# Reading a Nanobody Interface, One Substitution at a Time

The target is an HTH araC/xylS-type domain-containing protein from Stenotrophomonas, and the sequence here may be one domain of it. Proteins of this family typically bind DNA and regulate transcription. The binder is a nanobody of 118 residues. Every structure and every verdict on binding below comes from computational prediction; nothing has been measured in a laboratory.

Target sequence: MRRAIDYIEQHLYEPVCVEQLAAAACMSRFHFARTFRAHTGLSPMEYLRQRRIEQARHLLREGGRKVCQVASDLCFFDQSHFVRSFRRATGCTPARYAAAARAA

Starting nanobody: QVQLQESGGGLVQAGGSLRLSCAASGYSISDYDMGWYRQAPGKEREFVAAIYEDDSTNYADSVKGRFTISRDNAKNTVYLQMNSLKPEDTAVYYCAAKDPSSDMLSYWGQGTQVTVSS

Co-folded model of the target and the binder:
């Protein structure tokens, strides 16, 4: 299980599918998905999304990147999908979050 | 096993046209949102175009009016028609896919090089 989590942390900026995570854990996809949820409380893809949103918060606090570039870097399909996911997770848009972080 | 294979890249003069193809295997493209991304040397990857499961489309501002994304579900292939090419369009172009219920890319291909000379 640690190997799959390490794979996630090492591939935040690349497309990732469940088959790759299962392979990193040396498990079948079916067994991996069940075991991952038992250990983390999240599906593999929910865990990845949470980690990418946390990384997005970091990148937005640093500044210097457009919202669309952060979305592309973290492998969100487009800016709209990223904004929706970011707002659902954090309660505000990426642009507002970045502005608030710079003002603090 | 999902695989995406891009083709149709090459060298073209500014003002010219190219059509990129992305053949999918291991799944039906009618079940996915499909997109094209590009990465120029020394630059970060950028979104180019998307075609959604419902056939709606979206384009980056830099390519609107010049590029057209389409698909042929019978051939399991996505296309990017690139017209009025500029040197700034020089990049490796990647085809990519996500499940419609997802907000993140699951797969992308190896890429095809497009070089636009002035």
């Amino acid at each position: 299980m640690r190997r799959a989590i390490d794979y996630i942390e090492q591939h935040l900026y690349e497309p990732v599918c469940v088959e790759q995570l299962a392979a990193a854990a040396c498990m079948s996809r079916f067994h991996f998905a069940r075991t991952f949820r038992a250990h983390t409380g999240l599906s593999p893809m929910e865990y990845l999304r949470q980690r990418r949103i946390e990384q997005a918060r970091h990148l937005l606090r640093e500044g210097g990147r457009k919202v669309c570039q952060v979305a592309s870097d973290l492998c969100f399909f487009d800016q709209s999908h990223f904004v929706r996911s970011f707002r659902r997770a954090t309660g505000c848009t990426p642009a507002r979050y970045a502005a608030a972080a710079r003002a603090a | 096993q999902v695989q995406l294979q891009e083709s149709g890249g090459g060298l073209v003069q500014a003002g010219g046209s190219l059509r990129l193809s992305c053949a999918a295997s291991g799944y039906s493209i009618s079940d996915y949102d499909m997109g094209w991304y590009r990465q120029a040397p020394g630059k970060e990857r950028e979104f180019v175009a998307a075609i959604y499961e419902d056939d709606s489309t979206n384009y980056a501002d830099s390519v609107k009016g010049r590029f057209t994304i389409s698909r042929d579900n019978a051939k399991n292939t996505v296309y990017l028609q690139m017209n009025s090419l500029k040197p700034e369009d020089t990049a490796v172009y990647y085809c990519a896919a996500k499940d419609p219920s997802s907000d993140m890319l699951s797969y992308w291909g190896q890429g095809t090089q497009v070089t636009v000379s002035s």

Numbering runs straight along each chain as shown, not by an antibody scheme.

In the starting model, the nanobody sits on a largely helical face of the target, with F77 of the target near the centre. D33 (CDR1), A50 and Y52 (CDR2), and K98 and L105 (CDR3) all pack against F77. Further along CDR3, M104 lies among the target's L48, R49, R52 and F76, while D103 hydrogen-bonds to the target's S85. Framework residues join in: the side chain of Y37 hydrogen-bonds to the backbone of F77, R45 makes several hydrogen bonds, and E44 hydrogen-bonds to Q69.

Each step below tries one or two substitutions on the reference, meaning the best design so far. The starting nanobody is the first reference.

## L105I and Y107R

Q: Both residues sit late in CDR3. L105I swaps one greasy side chain for another of equal size, and Y107R trades an aromatic ring for a positive charge. What does the pair do?

A: Together they are predicted to be helpful, and the new design becomes the reference. I105 keeps the contacts of L105: packing on the target's P15, C75 and F77, and a backbone pairing with C75. Y107 packs on C17, whereas R107 forms a salt bridge with the target's E19. That opposite-charge pairing probably contributes, but the two substitutions arrive together, so neither can claim the gain.

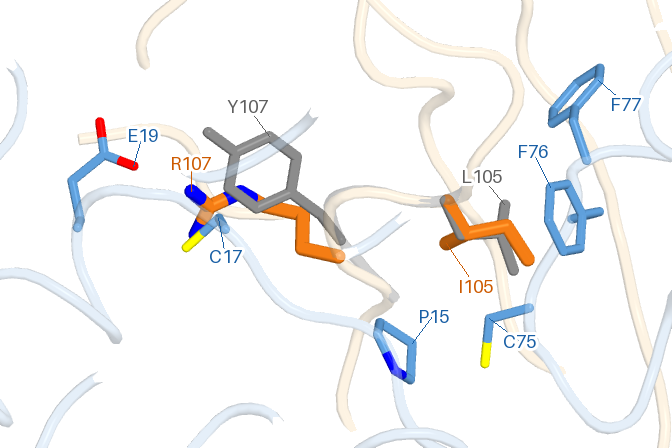
Close-up of L105I and Y107R, with the old side chains in gray, the new ones in orange and target residues P15, C17, E19, C75, F76 and F77 in blue. Only one of the repeated predictions is pictured each time, with dashes for its possible hydrogen bonds; only those that persist from model to model count as bonds in the text.

## K98L

Q: K98 opens the CDR3 contact region, beside the target's F77 and H81. Does a neutral, greasy leucine suit that spot better than a charged lysine?

A: On this reference K98L is predicted to be harmful, so the reference stays. Lysine packs on F77 and H81, and leucine packs on the same two residues. The contacts therefore do not explain the loss.

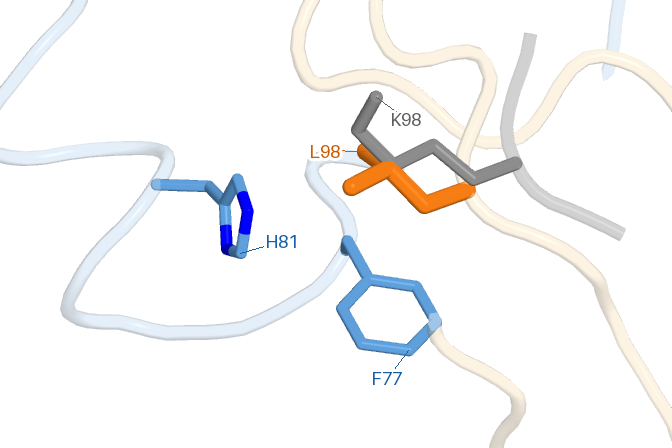
Close-up of K98L beside target residues F77 and H81.

## G35P and D99Y

Q: G35 lies in CDR1 and D99 in CDR3, and both substitutions add bulk. Can the interface make room for them?

A: The pair is predicted to be very harmful, and the reference is kept. New contacts do appear: P35 packs on the target's F77, and Y99 packs on V18 and M45 while its side chain hydrogen-bonds to the backbone of V18. Meanwhile D33 loses its packing on F77, and E44 loses both its packing on Q69 and its hydrogen bond there. The added size may push the nanobody out of its earlier position, but nothing separates the effect of one substitution from the other.

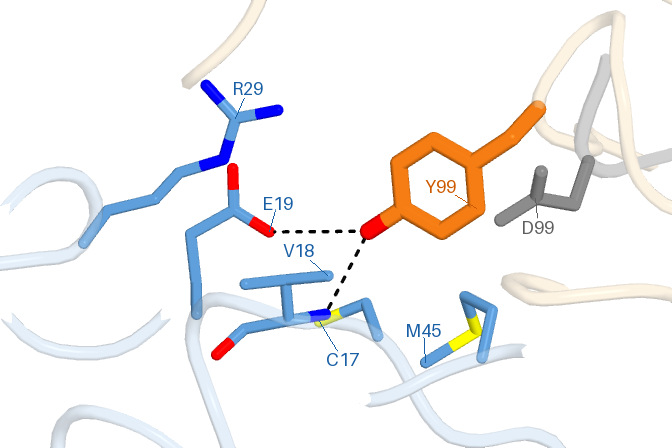
Close-up of D99Y, from the step that also carries G35P, with target residues C17, V18, E19, R29 and M45.

## M104E

Q: M104 sits in CDR3 near two target arginines, R49 and R52. Would a negatively charged glutamate do well there?

A: M104E is predicted to be very harmful, and the reference does not change. Methionine packs on L48, R49, R52 and F76 of the target. With glutamate, the model no longer settles on a clear placement of the nanobody. A likely reason is that a charged side chain is a poor substitute for a greasy one against L48 and F76, even with arginines close by.

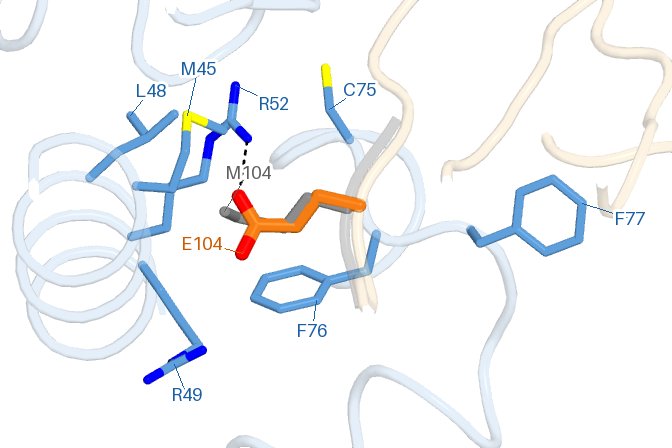
Close-up of M104E among target residues M45, L48, R49, R52, C75, F76 and F77.

## D103I

Q: D103 is the acidic residue just before M104. What if it becomes a greasy isoleucine?

A: D103I is predicted to be very harmful, so the reference carries on unchanged. The aspartate packs on the target's H81, hydrogen-bonds to S85 and pairs backbone to backbone with F77. After the substitution, the prediction offers no trustworthy arrangement of the two proteins. Isoleucine has no polar group with which to replace the bond to S85, which may be part of the problem.

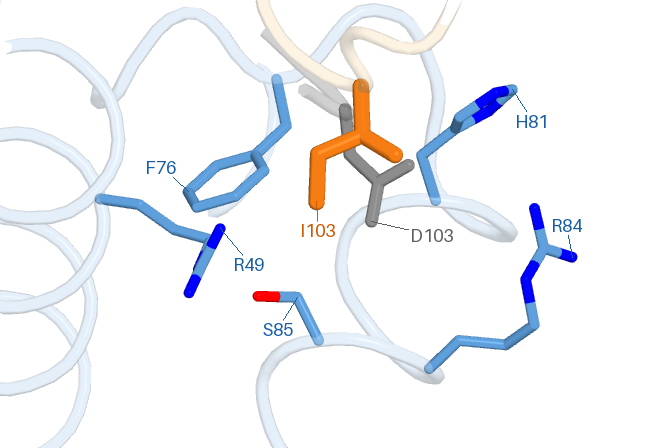
Close-up of D103I near target residues R49, F76, H81, R84 and S85.

## Y52D

Q: Y52 is the CDR2 tyrosine facing the target's F77 and D78. Can a small acid take its place?

A: Y52D is predicted to be harmful, and the reference stays. Tyrosine packs on F77 and hydrogen-bonds to D78, whereas the aspartate keeps no lasting contact with the target. The fit with chemistry is plausible: the ring is gone, and a negative charge now faces the negative charge of D78.

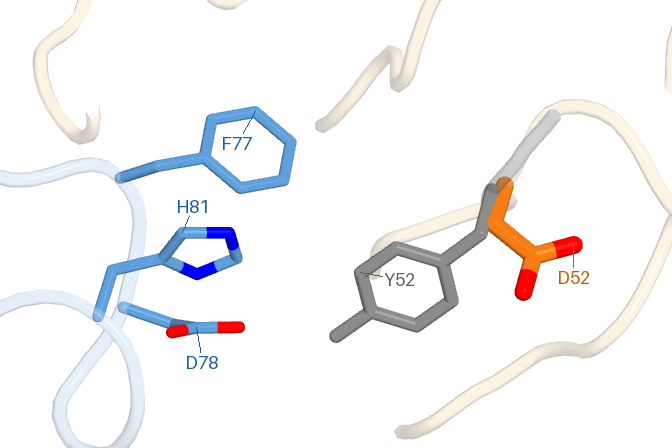
Close-up of Y52D with target residues F77, D78 and H81.

## S106D

Q: S106 lies between the two CDR3 positions changed in the first step, close to the target's P15, V16 and C17. What does an added negative charge do?

A: S106D is predicted to be harmless, with no real change either way, so the reference is kept. Serine only grazes those three residues, and aspartate packs on C17. That modest extra contact seems to bring no benefit.

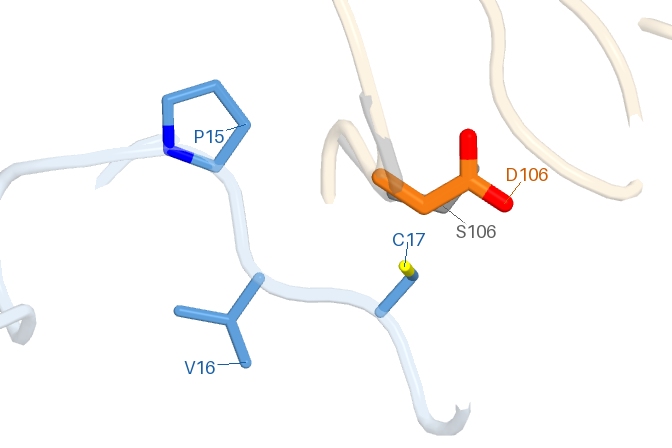
Close-up of S106D near target residues P15, V16 and C17.

## D33K

Q: D33 sits in CDR1 against the target's F77. How does the interface take a complete reversal of charge?

A: D33K is predicted to be harmless, about level with the reference, which stays in place. Aspartate packs on F77; the longer lysine packs on F77 and also reaches H81. Since F77 is uncharged, the sign of the charge beside it may matter little.

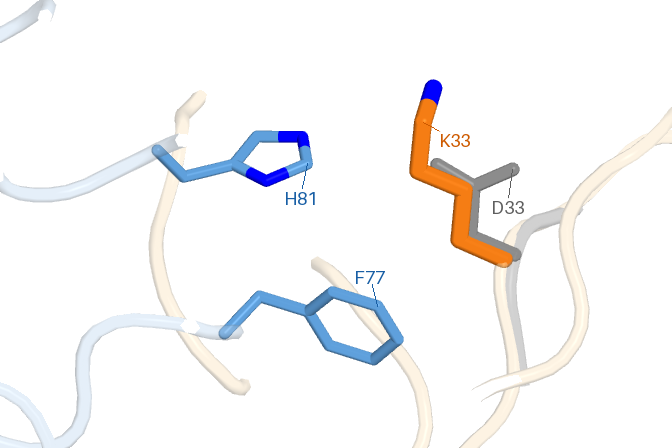
Close-up of D33K beside target residues F77 and H81.

## D103I and I105L

Q: Here the isoleucine at 103 returns, joined by I105L, which restores the starting residue at 105. Does the partner rescue it?

A: The pair is predicted to be very harmful, and the reference remains. The contacts of D103 with F77, H81 and S85, and those of I105 with P15, C75 and F77, all give way to a model with no dependable placement. D103I alone fares just as badly in the prediction, so leucine at 105 provides no visible rescue. The step says little about I105L by itself.

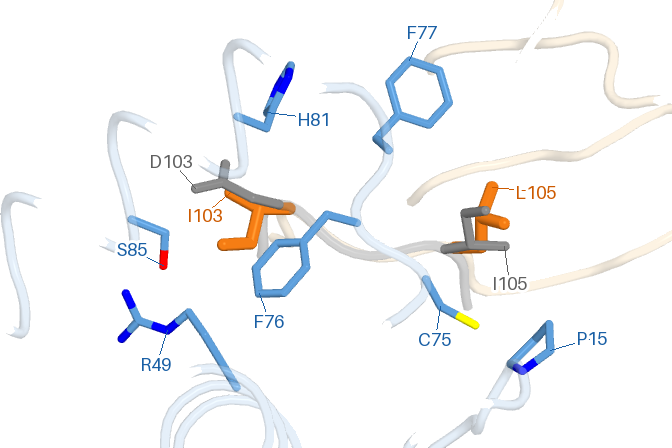
Close-up of D103I and I105L with target residues P15, R49, C75, F76, F77, H81 and S85.

## D103F

Q: What about a large aromatic ring at 103, with the target's H81 and F76 nearby?

A: D103F is predicted to be harmful, though less so than D103I, and the reference stays. Phenylalanine keeps the backbone pairing with F77 and the packing on H81 but loses the hydrogen bond to S85. Elsewhere Y37 gains packing on F77, K98 a hydrogen bond to H81, and S106 packing on C17. These gains apparently do not make up for the missing polar group.

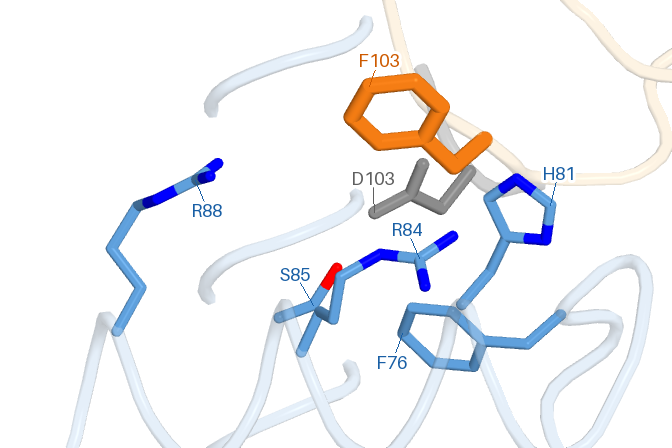
Close-up of D103F near target residues F76, H81, R84, S85 and R88.

## I105M

Q: I105 packs in a greasy patch of the target. Will a longer, more flexible greasy side chain serve as well?

A: I105M is predicted to be harmful, and the reference holds its place. Methionine shows the same contacts as isoleucine: packing on the target's P15, C75 and F77, plus the backbone pairing with C75. Nothing in that list accounts for the drop.

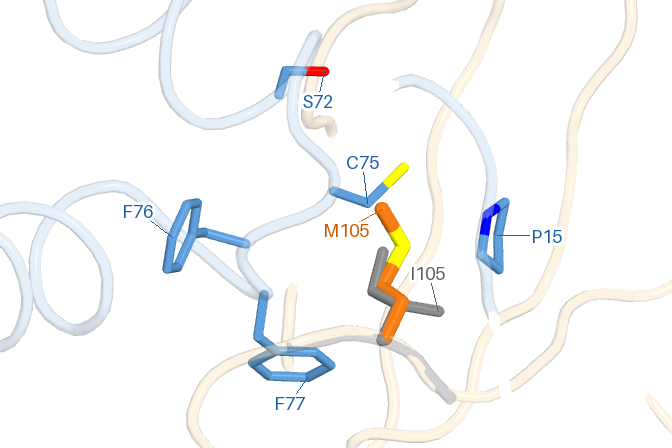
Close-up of I105M with target residues P15, S72, C75, F76 and F77.

## D55G

Q: D55 is a charged residue in CDR2. What follows from removing its side chain altogether?

A: D55G is predicted to be harmless, leaving the design about where it was, and the reference is unchanged. Neither aspartate nor glycine keeps a steady contact with the target, so there is little here to lose.

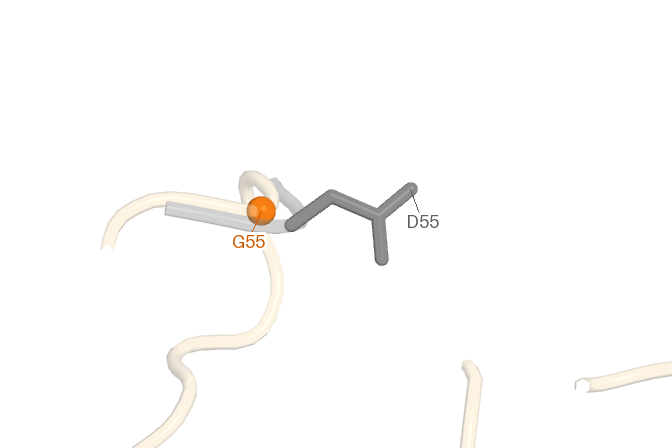
Close-up of D55G, with no target residue close enough to be drawn.

## K98H

Q: Back at 98, would an aromatic histidine suit the target's F77 and H81?

A: K98H is predicted to be harmful, so the reference stays. Histidine packs on F77 and H81 exactly as lysine does. As with K98L, the listed contacts leave the result unexplained.

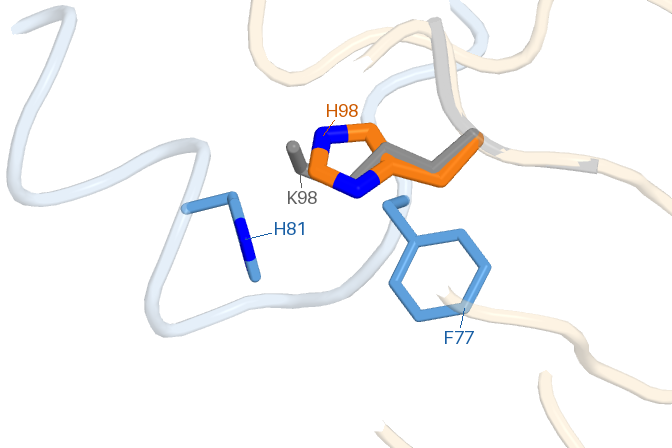
Close-up of K98H beside target residues F77 and H81.

## M34Q

Q: M34 is a greasy CDR1 residue near the target's F77. Does it matter if it turns polar?

A: M34Q is predicted to be harmless, making no clear difference, and the reference is kept. Both side chains touch F77 only lightly, which fits a position that carries little of the interface.

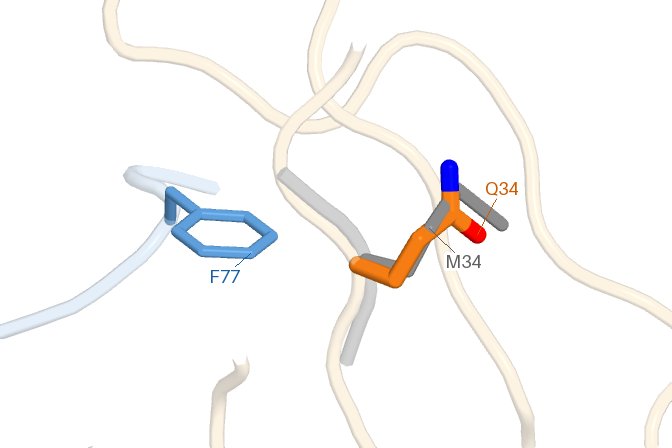
Close-up of M34Q near target residue F77.

## S101G

Q: S101 sits in CDR3 close to the target's M45 and R49. Is its small polar side chain needed?

A: S101G is predicted to be harmless, roughly equal to the reference, which remains. Serine makes only fleeting contact with M45 and R49, and glycine makes none that lasts. D103 gains packing on F76, with no apparent benefit.

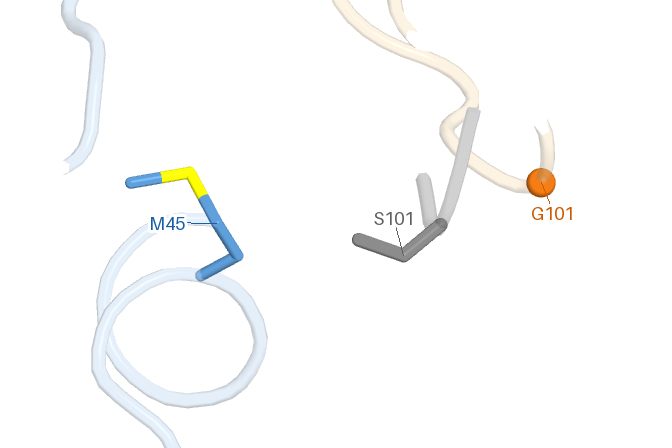
Close-up of S101G near target residue M45.

## S106G

Q: Position 106 accepts an aspartate without much change. What if the side chain is removed instead?

A: S106G is predicted to be helpful, and it becomes the new reference. Glycine touches V16 and C17 of the target as lightly as serine does, without the slight contact with P15. Y37 gains packing on F77, while the side chain of R45 loses a hydrogen bond to the backbone of D73. This mixed exchange does not clearly explain the gain.

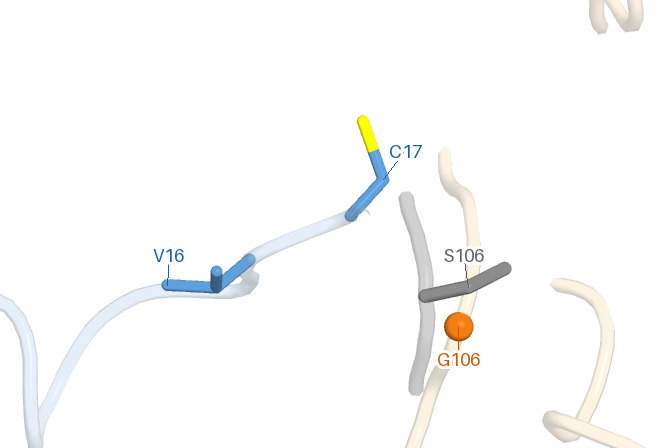
Close-up of S106G near target residues V16 and C17.

## K98L, with G106 in place

Q: Leucine at 98 is tried once more, now on a reference that differs from the earlier one only by S106G. Is the verdict the same?

A: This time K98L is predicted to be helpful, and it is carried forward. Leucine again packs on F77 and H81, as lysine does, but S102 now also packs on the target's M45. The value of leucine seems to depend on the residue at 106, though the contacts do not show how.

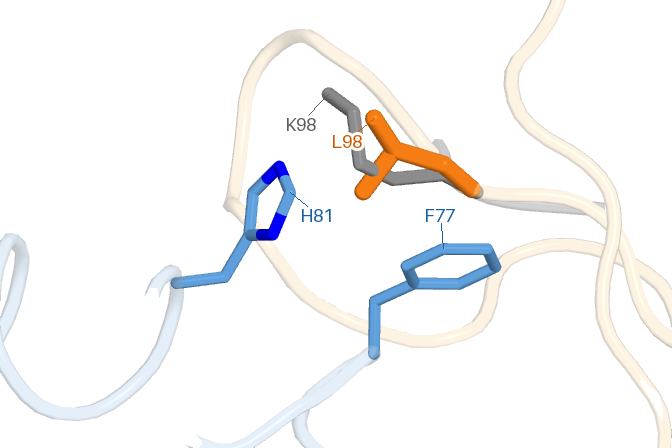
Close-up of K98L beside target residues F77 and H81, on the reference with G106.

## D103S

Q: Serine is small and polar but uncharged. Can it stand in for D103?

A: D103S is predicted to be harmful, and the reference stays. Serine keeps the backbone pairing with F77 and the packing on H81. It loses the hydrogen bond to S85 and the salt bridge that D103 makes with R84 in this reference. Without a negative charge, serine cannot form that salt bridge, a likely part of the cost.

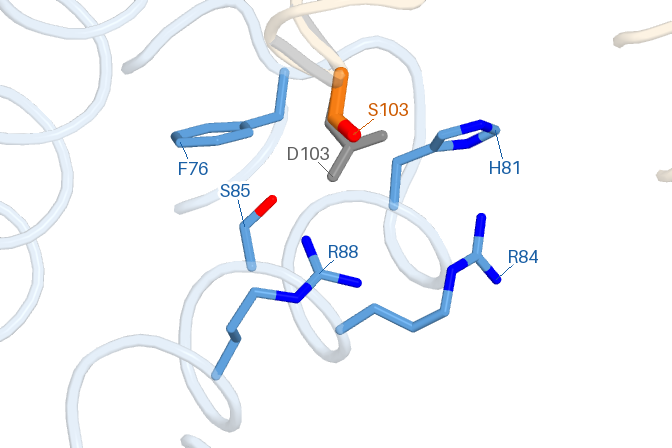
Close-up of D103S with target residues F76, H81, R84, S85 and R88.

## M104F and R107M

Q: One substitution puts an aromatic ring at 104, and the other removes the positive charge at 107. How does the pair fare?

A: Together they are predicted to be very harmful, so the reference is retained. F104 still packs on L48, R49, R52 and F76 and adds C75, but loses M45. M107 has no steady contact, so the salt bridge with E19 disappears. The backbone hydrogen bond from S101 to R49 and the packing of S102 on M45 go too. Losing the charge pair probably hurts, but the two effects cannot be separated.

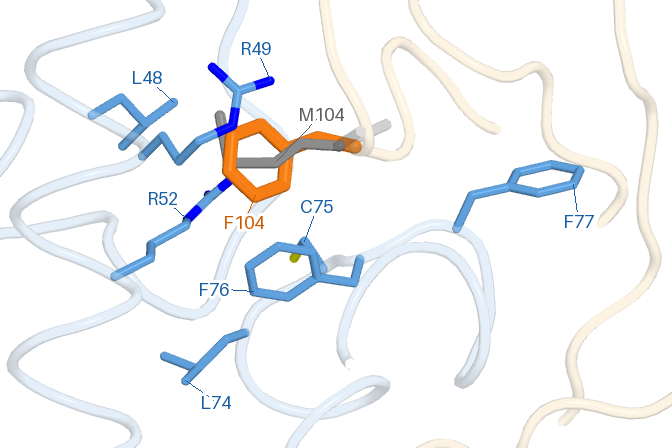
Close-up of M104F, from the step that also carries R107M, with target residues L48, R49, R52, L74, C75, F76 and F77.

## The design that emerges

The best design is the reference after K98L on the G106 background. It carries K98L, L105I, S106G and Y107R, and is predicted to be far more helpful for binding than the starting nanobody.

Final nanobody: QVQLQESGGGLVQAGGSLRLSCAASGYSISDYDMGWYRQAPGKEREFVAAIYEDDSTNYADSVKGRFTISRDNAKNTVYLQMNSLKPEDTAVYYCAALDPSSDMIGRWGQGTQVTVSS

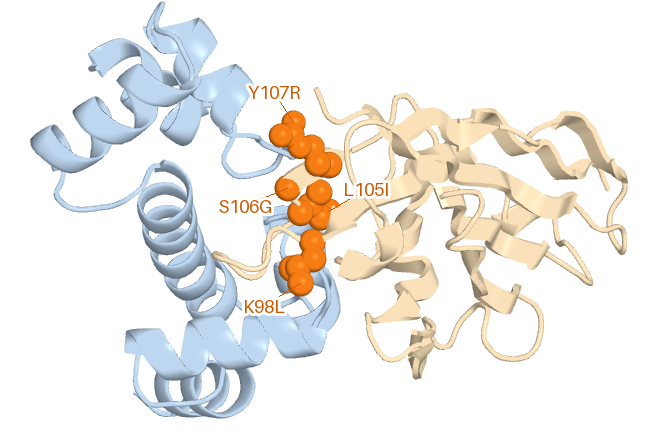
The whole final complex, with the target in pale blue, the binder in pale orange and the side chains that differ from the start as orange spheres.

## What this target wants from a binder

The predictions favor a CDR3 that matches each part of the target with its own chemistry. At 103 they favor an acid, which can reach S85 and R84; isoleucine, phenylalanine and serine all do worse. At 104 they favor methionine among L48, R49, R52 and F76. Glutamate is to be avoided there, while phenylalanine is tested only alongside R107M and remains in doubt.

At 105, isoleucine is preferred to methionine, but its advantage over leucine is never isolated. An arginine at 107 can pair with the target's E19, and both steps that change this position agree with its being useful, though each includes a second substitution. Glycine is favored at 106, where aspartate makes no difference. Leucine at 98 is favored only with that glycine present; beside S106, both leucine and histidine fall behind lysine.

In CDR2, tyrosine at 52 suits F77 and D78, and an acid there is best avoided. Adding bulk at 35 and 99 together is also a poor bet. Positions 33, 34, 55 and 101 tolerate the substitutions tried, so they offer room for change but little sign of gain. The framework contacts of Y37, E44 and R45 recur in the final model, but they are never tested directly, so their importance is still an open question.